Designing an antibody against a helix-turn-helix regulator

The target is a helix-turn-helix transcriptional regulator from Endozoicomonas atrinae, possibly a single domain of it: MITVKGNKYELDCLQVTPRQAEFIILLAEGHSQRQIAAMNGVSYQAVTARLSVVKEKLQANNAVEIVAICFAEGWMRKIQEETHG

The starting binder is an antibody Fv: VH: QVQLVQSGAEVKETGESLNISCKVSGNPDDGKYMSWVRQMPGNGLEWMGRILPSNNLINYRPSFQGHVTISADKSTSTAYLQWRSLKASDTAMYYCARSEEPDDDGDPDVYFFNIWGQGTMVTVSS VL: EIVMTQSPLTLPVTPGAPASISCRSSQSVVNDAGYNLLDWYLQKPGQSPQLLIYLASKRYSGVPDRFSGSGSGTDFTLKISRVEAEDVGVYYCMQTLFGHDFGQGTRLEIK

Predicted starting complex, target first:
């Protein structure tokens, strides 16, 4: 099982691919879909298409519900700090 | 055009720390992943993990999670692979590879390694 | 983790003859969009690996057309229509759906 780690959250790829998980993490970290497109060098339509697959897979009505489901199922969590400077 | 230049060969002892680097030259789009691939002597290729420097998104192969740290410095276009305590079994050639999706018509799940570094040989004596 | 099994592990070939390498995955490498997420790489002696084929069948830029890939789901094949001396090396398949898993490699040799 692959776990994708962002700056604030991490997501276990149990129901979603690692690439789908990356977009979900960026949403959870407060980025708009247009920002996600710019950050990843893809079109806005590519981001919406990729998230539509996730919506159908998770039976979510919108991107907010995708993030909510990922937390509720225990797939996503806040990253715990391990290292001291 | 785009090239990956890795740090030089390392000879270390068990228990020592190590940081090896992979620098991107030619100023590429930083929206691309950088992967680390291990090749133990006489063996095949093994993906260790990857980082997307633009978003600081990191994926590890589970067997390497907790054993190595993958990081990047956007200001120097450099990715790093770090060990806190080397083991003899860490003796291997380490490659960095640029992970890309196909162009505009590519599926977002597709990552191939089209550009590879020259490799960094790490030798860990007991 | 997806186990990628290549066959044969060593492939001696007469120059000019065709070659065929099989790769089987322990589970489907087809994504939600129907793409087969499988690559082929060549590592020539003393060199870094180089990409040959992606998406099971698409040749990467600059790869000679004597290389072709086929297959779907869990069964994939790399073919070389006429082996040349420069094709010597180890060939790896790699799945890209859930992280990356390489096959154990097929060493192509000239007999």
């Amino acid at each position: 099982m692959i776990t994708v780690k962002g700056n604030k959250y991490e997501l276990d790829c149990l129901q979603v691919t690692p690439r789908q998980a990356e977009f979900i993490i960026l949403l959870a970290e407060g980025h708009s879909q247009r920002q996600i497109a710019a950050m990843n060098g893809v079109s806005y339509q590519a981001v919406t298409a990729r998230l539509s697959v996730v919506k159908e897979k998770l039976q979510a009505n919108n991107a907010v519900e995708i993030v909510a489901i990922c937390f509720a199922e225990g797939w996503m969590r806040k990253i715990q700090e391990e290292t001291h400077g | 055009q785009v090239q990956l230049v890795q740090s030089g060969a390392e000879v270390k002892e068990t228990g020592e720390s190590l940081n090896i680097s992979c620098k991107v030259s030619g100023n590429p789009d930083d929206g691309k992943y950088m992967s680390w691939v291990r090749q133990m002597p006489g063996n095949g290729l093994e993906w260790m993990g990857r980082i997307l420097p633009s978003n600081n998104l990191i994926n590890y192969r589970p067997s390497f999670q907790g054993h190595v740290t993958i990081s990047a410095d956007k200001s120097t276009s450099t990715a790093y692979l770090q060990w806190r305590s080397l083991k003899a079994s860490d003796t291997a050639m380490y490659y960095c590879a640029r992970s890309e999706e196909p162009d505009d018509d590519g599926d977002p799940d597709v990552y191939f390694f089209n550009i590879w570094g020259q490799g960094t040989m790490v030798t860990v004596s007991s | 983790e997806i186990v990628m099994t290549q066959s044969p592990l060593t492939l001696p070939v007469t120059p000019g003859a065709p070659a065929s390498i099989s790769c089987r995955s322990s589970q489907s490498v087809v994504n939600d969009a129907g793409y087969n997420l499988l690559d082929w790489y060549l590592q020539k002696p003393g060199q870094s690996p180089q990409l040959l084929i992606y998406l099971a069948s698409k040749r990467y830029s600059g790869v000679p057309d004597r290389f072709s890939g086929s297959g779907s789901g869990t069964d994939f094949t790399l073919k070389i229509s006429r082996v040349e001396a420069e094709d010597v090396g180890v060939y790896y398949c790699m799945q890209t759906l859930f992280g990356h898993d390489f096959g154990q490699g097929t060493r192509l040799e000239i007999k």

The target site spans an N-terminal strand around Lys5, a loop carrying Thr17, and helices bearing Arg19, Glu22, Leu26, Met39, Arg50 and Lys57. Numbering is sequential along each chain, not by an antibody convention. All structures and binding effects here are computed, not measured. Each candidate is built on and compared with the working design, the best so far.

In CDR-H3, heavy-chain Glu101 forms salt bridges with target Arg19 and Arg50, Pro108 contacts both arginines, and Tyr111 hydrogen-bonds to target Arg19 and Glu22. What do Glu101→Asp, Pro108→Leu and Tyr111→Arg do together?

Prediction: The candidate scores below the starting design, and no reliable pose emerges. Adding positive charge near arginines may hurt, but the three effects cannot be separated.

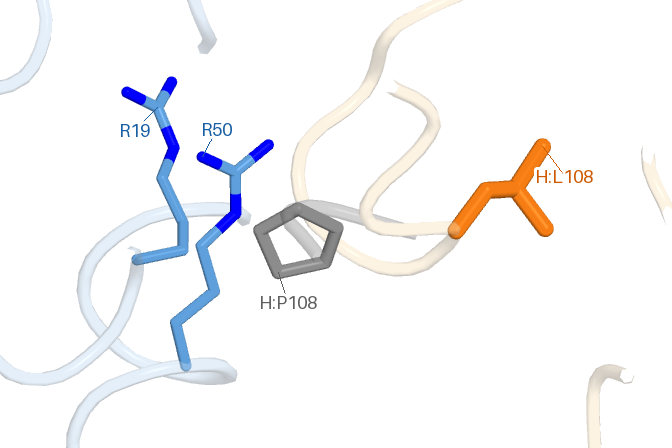
Heavy-chain Pro108→Leu overlaid on the earlier pose near target Arg19 and Arg50, with the old side chain gray, the new orange and target residues blue. Each close-up shows one of several predicted models, with close polar atoms joined by dashes; the text counts only contacts that most of the models share.

Heavy-chain Asp109, also in CDR-H3, rests against target Thr17 and hydrogen-bonds to it. How does Asp109→Leu fare?

Prediction: It scores far below the working design, with the complex left uncertain. Leucine is similar in size but has no charge or side-chain hydrogen bonds, probably a poor match for this polar patch.

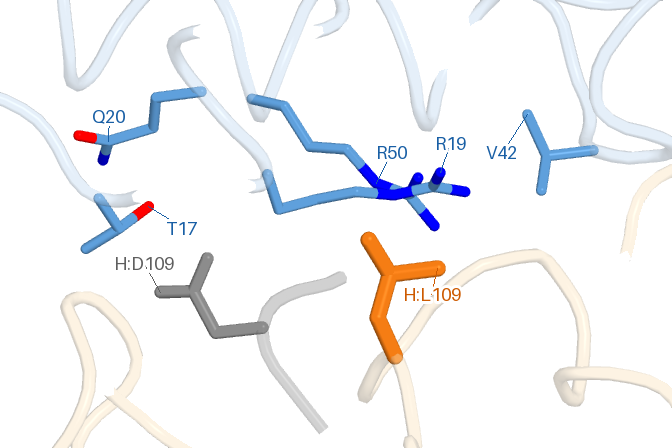
Heavy-chain Asp109→Leu overlaid on the earlier pose near target Thr17, Arg19 and Arg50.

Heavy-chain Arg50 in CDR-H2 makes a salt bridge with target Glu22. What follows from Arg50→Phe?

Prediction: This candidate scores below the working design and cannot be placed confidently on the target. A nonpolar ring presumably deprives the glutamate of its charged partner.

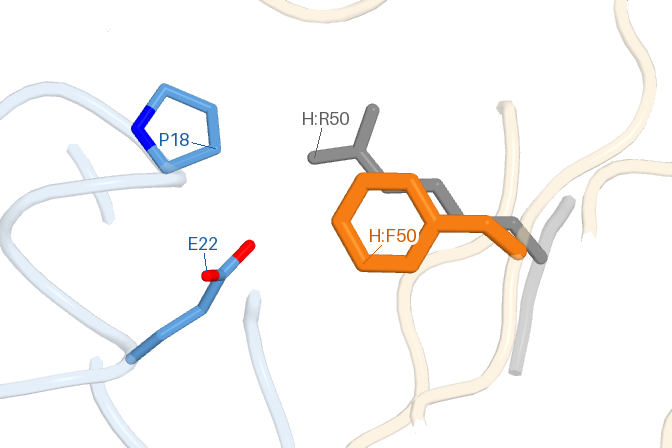
Heavy-chain Arg50→Phe with target Pro18 and Glu22.

Heavy-chain Tyr33 in CDR-H1 lies against target Glu22 and hydrogen-bonds to it. What about Tyr33→His?

Prediction: The substitution scores far above the starting design, and the candidate becomes the working design. Histidine keeps the Glu22 contacts and also touches target Arg19. Heavy-chain Asp103 and Asp104 gain hydrogen bonds to target Arg50 and Ser43 respectively, suggesting that the smaller ring lets CDR-H3 settle more closely.

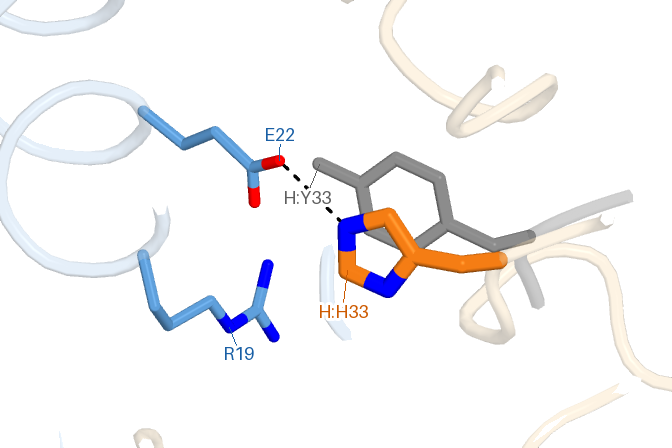
Heavy-chain Tyr33→His with target Arg19 and Glu22.

Nearby, heavy-chain Gly31 has no lasting contact with the target. Does Gly31→Ala make a difference?

Prediction: It scores about level with the working design and is not kept. The new methyl group meets target Asn40, a contact that seems to add little.

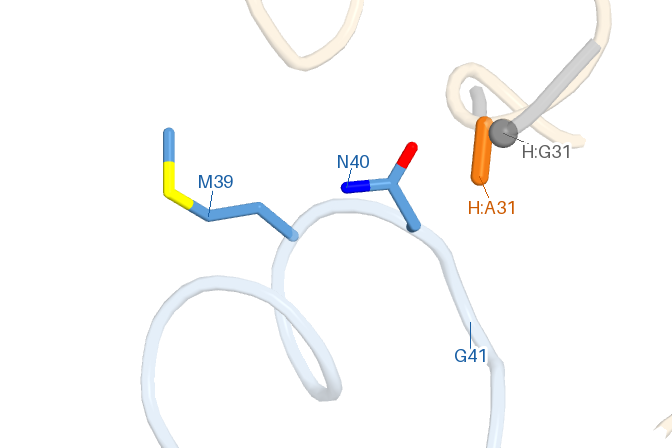
Heavy-chain Gly31→Ala with target Met39, Asn40 and Gly41.

Heavy-chain Asp109 still contacts target Thr17. What happens with Asp109→Glu?

Prediction: The result is roughly a tie, so aspartate stays. Glutamate retains the Thr17 hydrogen bond, touches target Arg19 and forms a salt bridge with target Arg50. Lost hydrogen bonds from heavy-chain Asn55 and Asp103 may offset these gains. Taken with the leucine result, this suggests that acidity matters more here than length.

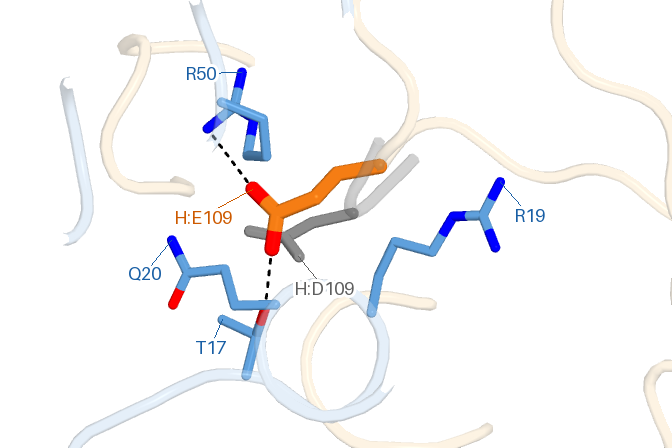
Heavy-chain Asp109→Glu with target Thr17, Arg19 and Arg50.

Light-chain Asp32 in CDR-L1 hydrogen-bonds to target Gln20, rests on Val53 and forms a salt bridge with Lys57. How does Asp32→Ser compare?

Prediction: Serine scores far below the working design. It only grazes Val53, and some CDR-H3 contacts shift. It is probably too short for Gln20, and it has no charge to offer Lys57.

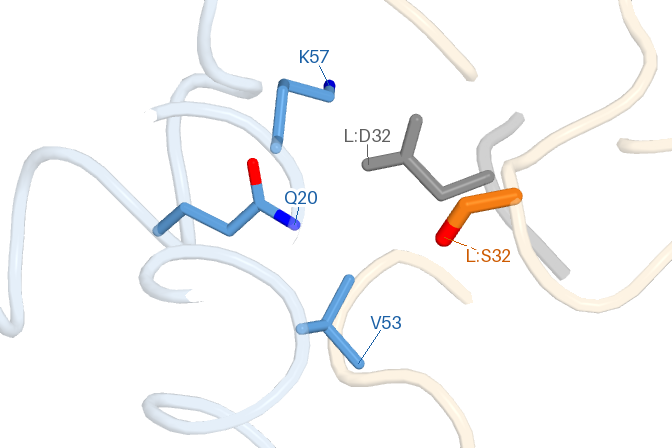
Light-chain Asp32→Ser with target Gln20, Val53 and Lys57.

Heavy-chain Pro108 sits against target Arg19 and Arg50. What does Pro108→Val do?

Prediction: The candidate scores below the working design. Valine's backbone hydrogen-bonds to target Arg50, but the proline's packing is gone, as are hydrogen bonds from heavy-chain Asp103 and Asp104. The rigid proline ring may help hold the loop in shape.

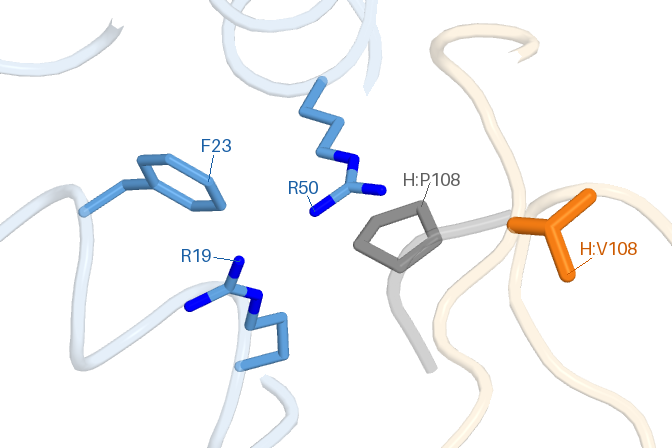
Heavy-chain Pro108→Val with target Arg19, Phe23 and Arg50.

Light-chain Phe98 in CDR-L3 covers target Cys13, Thr17 and Pro18. What is the effect of Phe98→Tyr?

Prediction: The two score about alike, and phenylalanine remains. Tyrosine still covers Thr17 and Pro18, though not Cys13. The shared ring likely does the useful work.

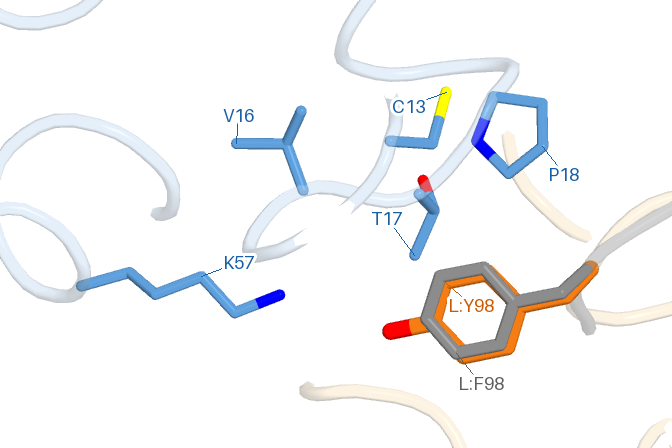
Light-chain Phe98→Tyr with target Cys13, Thr17 and Pro18.

Heavy-chain Asn56 in CDR-H2 touches target Asn7 and hydrogen-bonds to it. Where does Asn56→Tyr land?

Prediction: It scores far below the working design. Tyrosine contacts target Gly6, Asn7, Leu26 and Met39 and hydrogen-bonds to Glu29 and His31, so the drop is not obvious from its contacts. The Asn7 hydrogen bond disappears, however, and heavy-chain Leu57 leaves target Ile25, hinting that the bulky ring displaces the loop.

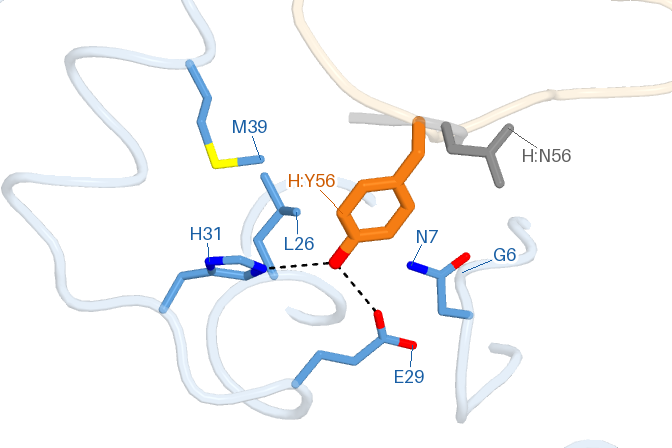
Heavy-chain Asn56→Tyr with target Asn7, Leu26, Glu29, His31 and Met39.

Heavy-chain Gly31 makes no stable contact, His33 engages target Arg19 and Glu22, and Pro108 lies on target Arg19 and Arg50. What comes of combining Gly31→Ile, His33→Lys and Pro108→Trp?

Prediction: Together they score below the working design. Tryptophan leans on target Phe23 and Arg50, while neither isoleucine nor lysine holds a contact. Losing the histidine or the proline could explain the decline, but neither is isolated here.

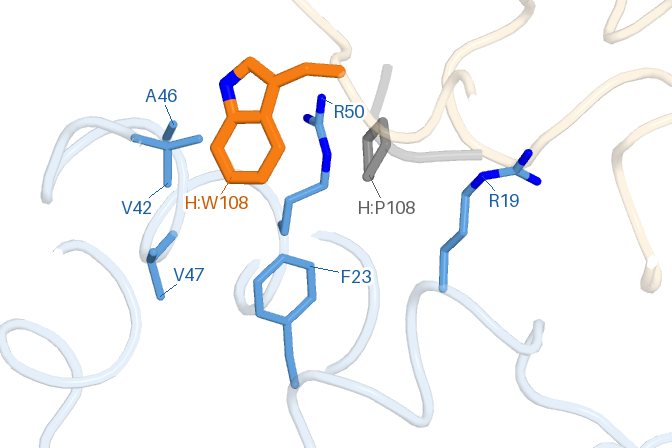
Heavy-chain Pro108→Trp with target Arg19, Phe23 and Arg50.

In the working design, heavy-chain Tyr111 only brushes target Arg19. How does Tyr111→Glu turn out?

Prediction: Glutamate scores above tyrosine and is carried forward. It makes no persistent target contact at this stage, so direct contacts do not explain the gain. Longer-range attraction to the target's arginines is plausible.

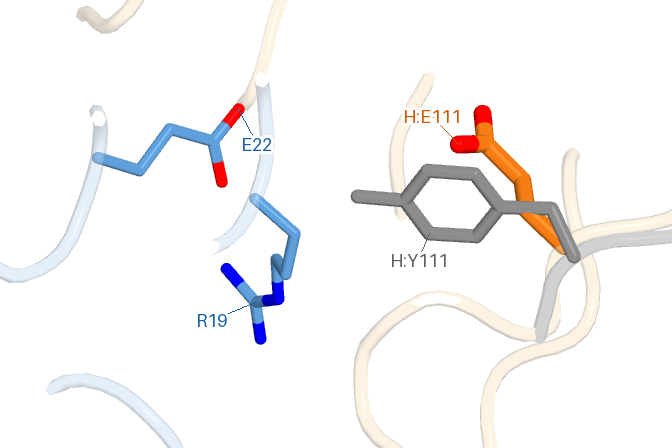
Heavy-chain Tyr111→Glu with target Arg19 and Glu22.

Heavy-chain Leu57 in CDR-H2 nestles against target Glu22, Ile25 and Leu26. What does Leu57→Gly bring?

Prediction: This one scores far below the working design. Glycine just skims target Lys5, and removing the side chain probably leaves a hydrophobic patch unfilled.

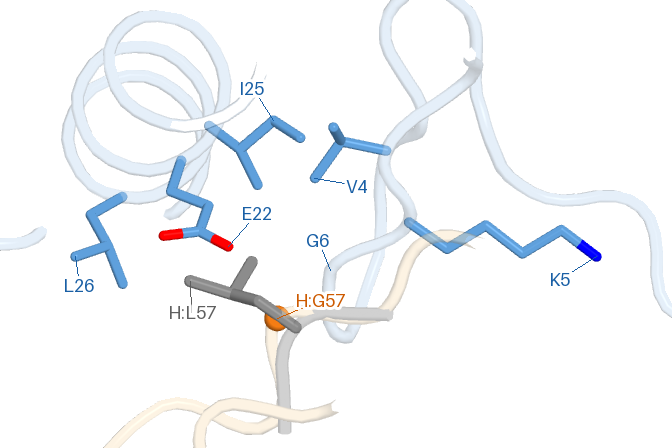
Heavy-chain Leu57→Gly with target Lys5, Glu22, Ile25 and Leu26.

Next to heavy-chain Leu57, Ile58 makes a backbone-to-backbone hydrogen bond with target Lys5, while in CDR-H3 the Asp103 backbone bonds to target Arg50. How do Leu57→Arg, Ile58→Leu and Asp103→Trp fare together?

Prediction: The combination scores far below the working design and yields no dependable pose. Placing a charge against Ile25 and Leu26 is one possible cause, though the other substitutions may contribute.

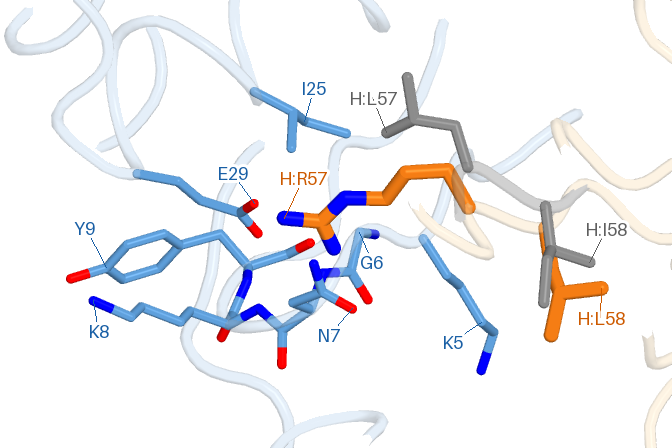
Heavy-chain Leu57→Arg and Ile58→Leu overlaid on the earlier pose near target Lys5, Ile25 and Glu29.

Heavy-chain Arg50 remains paired with target Glu22. What about Arg50→Tyr?

Prediction: Tyrosine scores below arginine. It touches Glu22 and hydrogen-bonds to it, while heavy-chain Asn59 loses contact with target Ile2. Since phenylalanine also fell short, the positive charge appears to matter, and a neutral hydrogen bond does not seem to replace it.

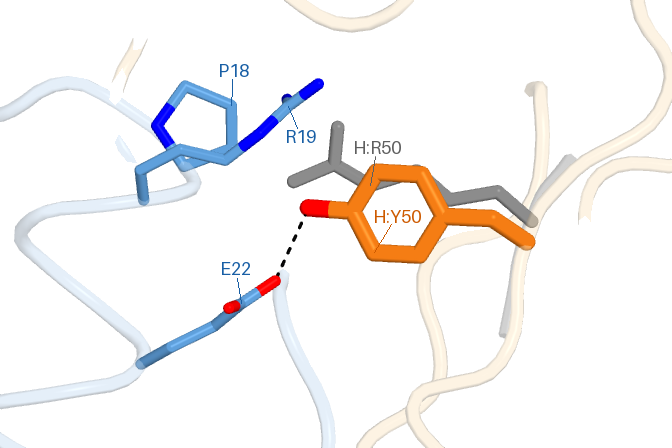
Heavy-chain Arg50→Tyr with target Pro18, Arg19 and Glu22.

Heavy-chain Leu52 in CDR-H2 lightly touches target Arg19, Glu22 and Asn40. What results from Leu52→Asp?

Prediction: The candidate scores far below the working design. Aspartate sits close to the like-charged Glu22, and heavy-chain His33 and Asn56 lose their hydrogen bonds to the target. Repulsion probably unsettles the area, showing that even a lightly contacting position can be sensitive to charge.

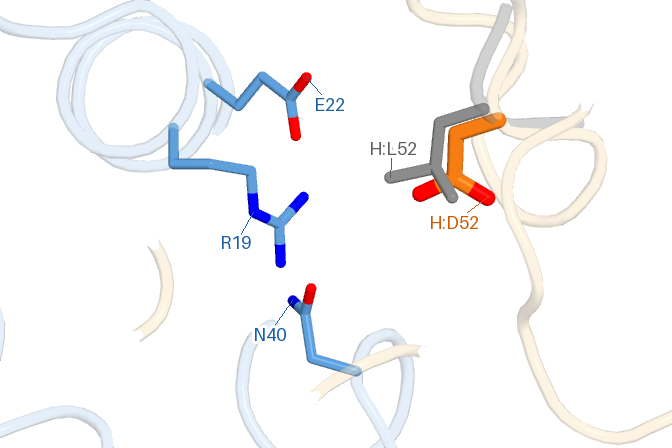
Heavy-chain Leu52→Asp with target Arg19, Glu22 and Asn40.

Heavy-chain Gly31 lacks a regular partner, Asn55 rests on target Leu26 and Met39, and Pro102 grazes target Arg50. What do Gly31→Ser, Asn55→Gly and Pro102→Ala do as a set?

Prediction: The set scores above the working design and replaces it. Serine contacts target Asn40, glycine skims Asn7, Leu26 and Met39, and alanine has no lasting contact. Heavy-chain Ser54 now presses on target Met39, and Asp109 on target Arg19. The loops may be fitting more comfortably, but no single substitution can be credited.

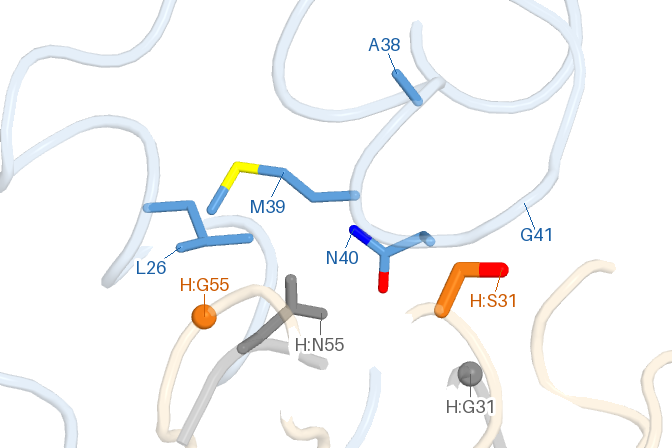
Heavy-chain Asn55→Gly and Gly31→Ser with target Leu26, Met39 and Asn40.

Heavy-chain Arg50 pairs with target Glu22, heavy-chain Gly55 skims target Asn7, Leu26 and Met39, and light-chain Gly99 brushes target Ile2 and Pro18. What follows from heavy-chain Arg50→Pro and Gly55→Asn with light-chain Gly99→Glu?

Prediction: They score far below the working design. Asparagine contacts Leu26 and Met39 and bonds to Asn7 through its backbone, and the new glutamate touches Ile2, but proline loses hold of Glu22. The missing salt bridge fits the earlier results at that position, although the blame cannot be apportioned.

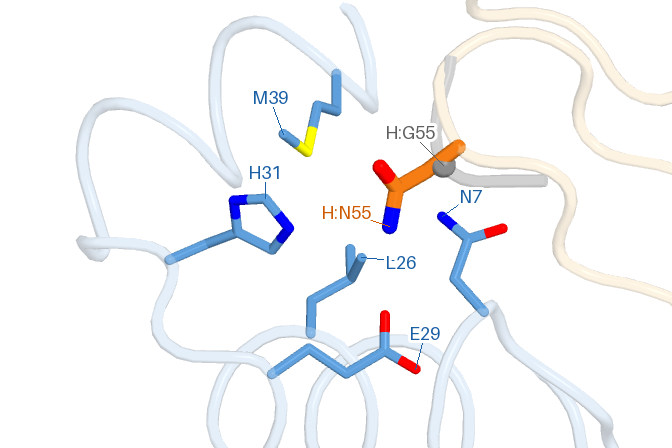
Heavy-chain Gly55→Asn with target Asn7, Leu26 and Met39.

The best design overall carries heavy-chain Gly31→Ser, Tyr33→His, Asn55→Gly, Pro102→Ala and Tyr111→Glu, with the light chain unchanged. It scores far above the start in predicted binding, and its interface is modelled with confidence: VH: QVQLVQSGAEVKETGESLNISCKVSGNPDDSKHMSWVRQMPGNGLEWMGRILPSGNLINYRPSFQGHVTISADKSTSTAYLQWRSLKASDTAMYYCARSEEADDDGDPDVEFFNIWGQGTMVTVSS VL: EIVMTQSPLTLPVTPGAPASISCRSSQSVVNDAGYNLLDWYLQKPGQSPQLLIYLASKRYSGVPDRFSGSGSGTDFTLKISRVEAEDVGVYYCMQTLFGHDFGQGTRLEIK

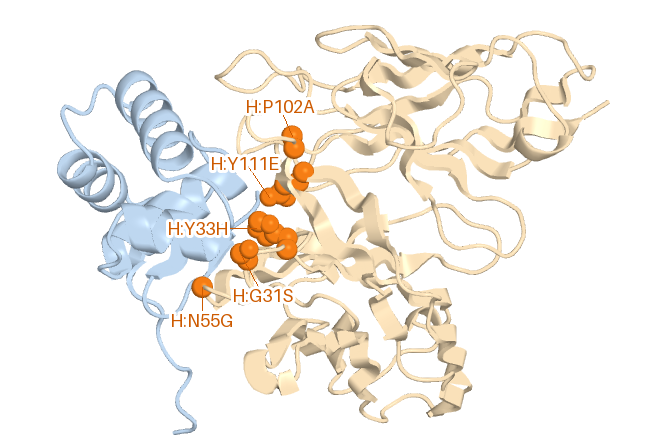
The final complex, with the target pale blue, the binder pale orange and side chains that differ from the start as orange spheres.

The predictions favor a binder that matches this target's charges patch by patch. Target Glu22 is best served by heavy-chain Arg50 and the compact, hydrogen-bonding His33. Target Arg19 and Arg50 suit an acidic CDR-H3: in the final model, heavy-chain Glu101 and Glu111 pair with the former, and Asp107 and Asp109 with the latter, while Pro108 contacts both. Target Gln20 and Lys57 favor an acid at light-chain position 32.

Around these charges, the models favor hydrophobic heavy-chain Leu57 against target Ile25 and Leu26, small polar heavy-chain Asn56 beside target Asn7, and an aromatic ring at light-chain position 98 over target Thr17 and Pro18. The heavy-chain Ile58 backbone also bonds to target Lys5 in the final model. The predictions argue against breaking the salt bridges to target Glu22 or Lys57 and, in the heavy chain, against an acid at 52, a bulky ring at 56, stripping the side chain at 57, replacing Pro108 or making 109 hydrophobic.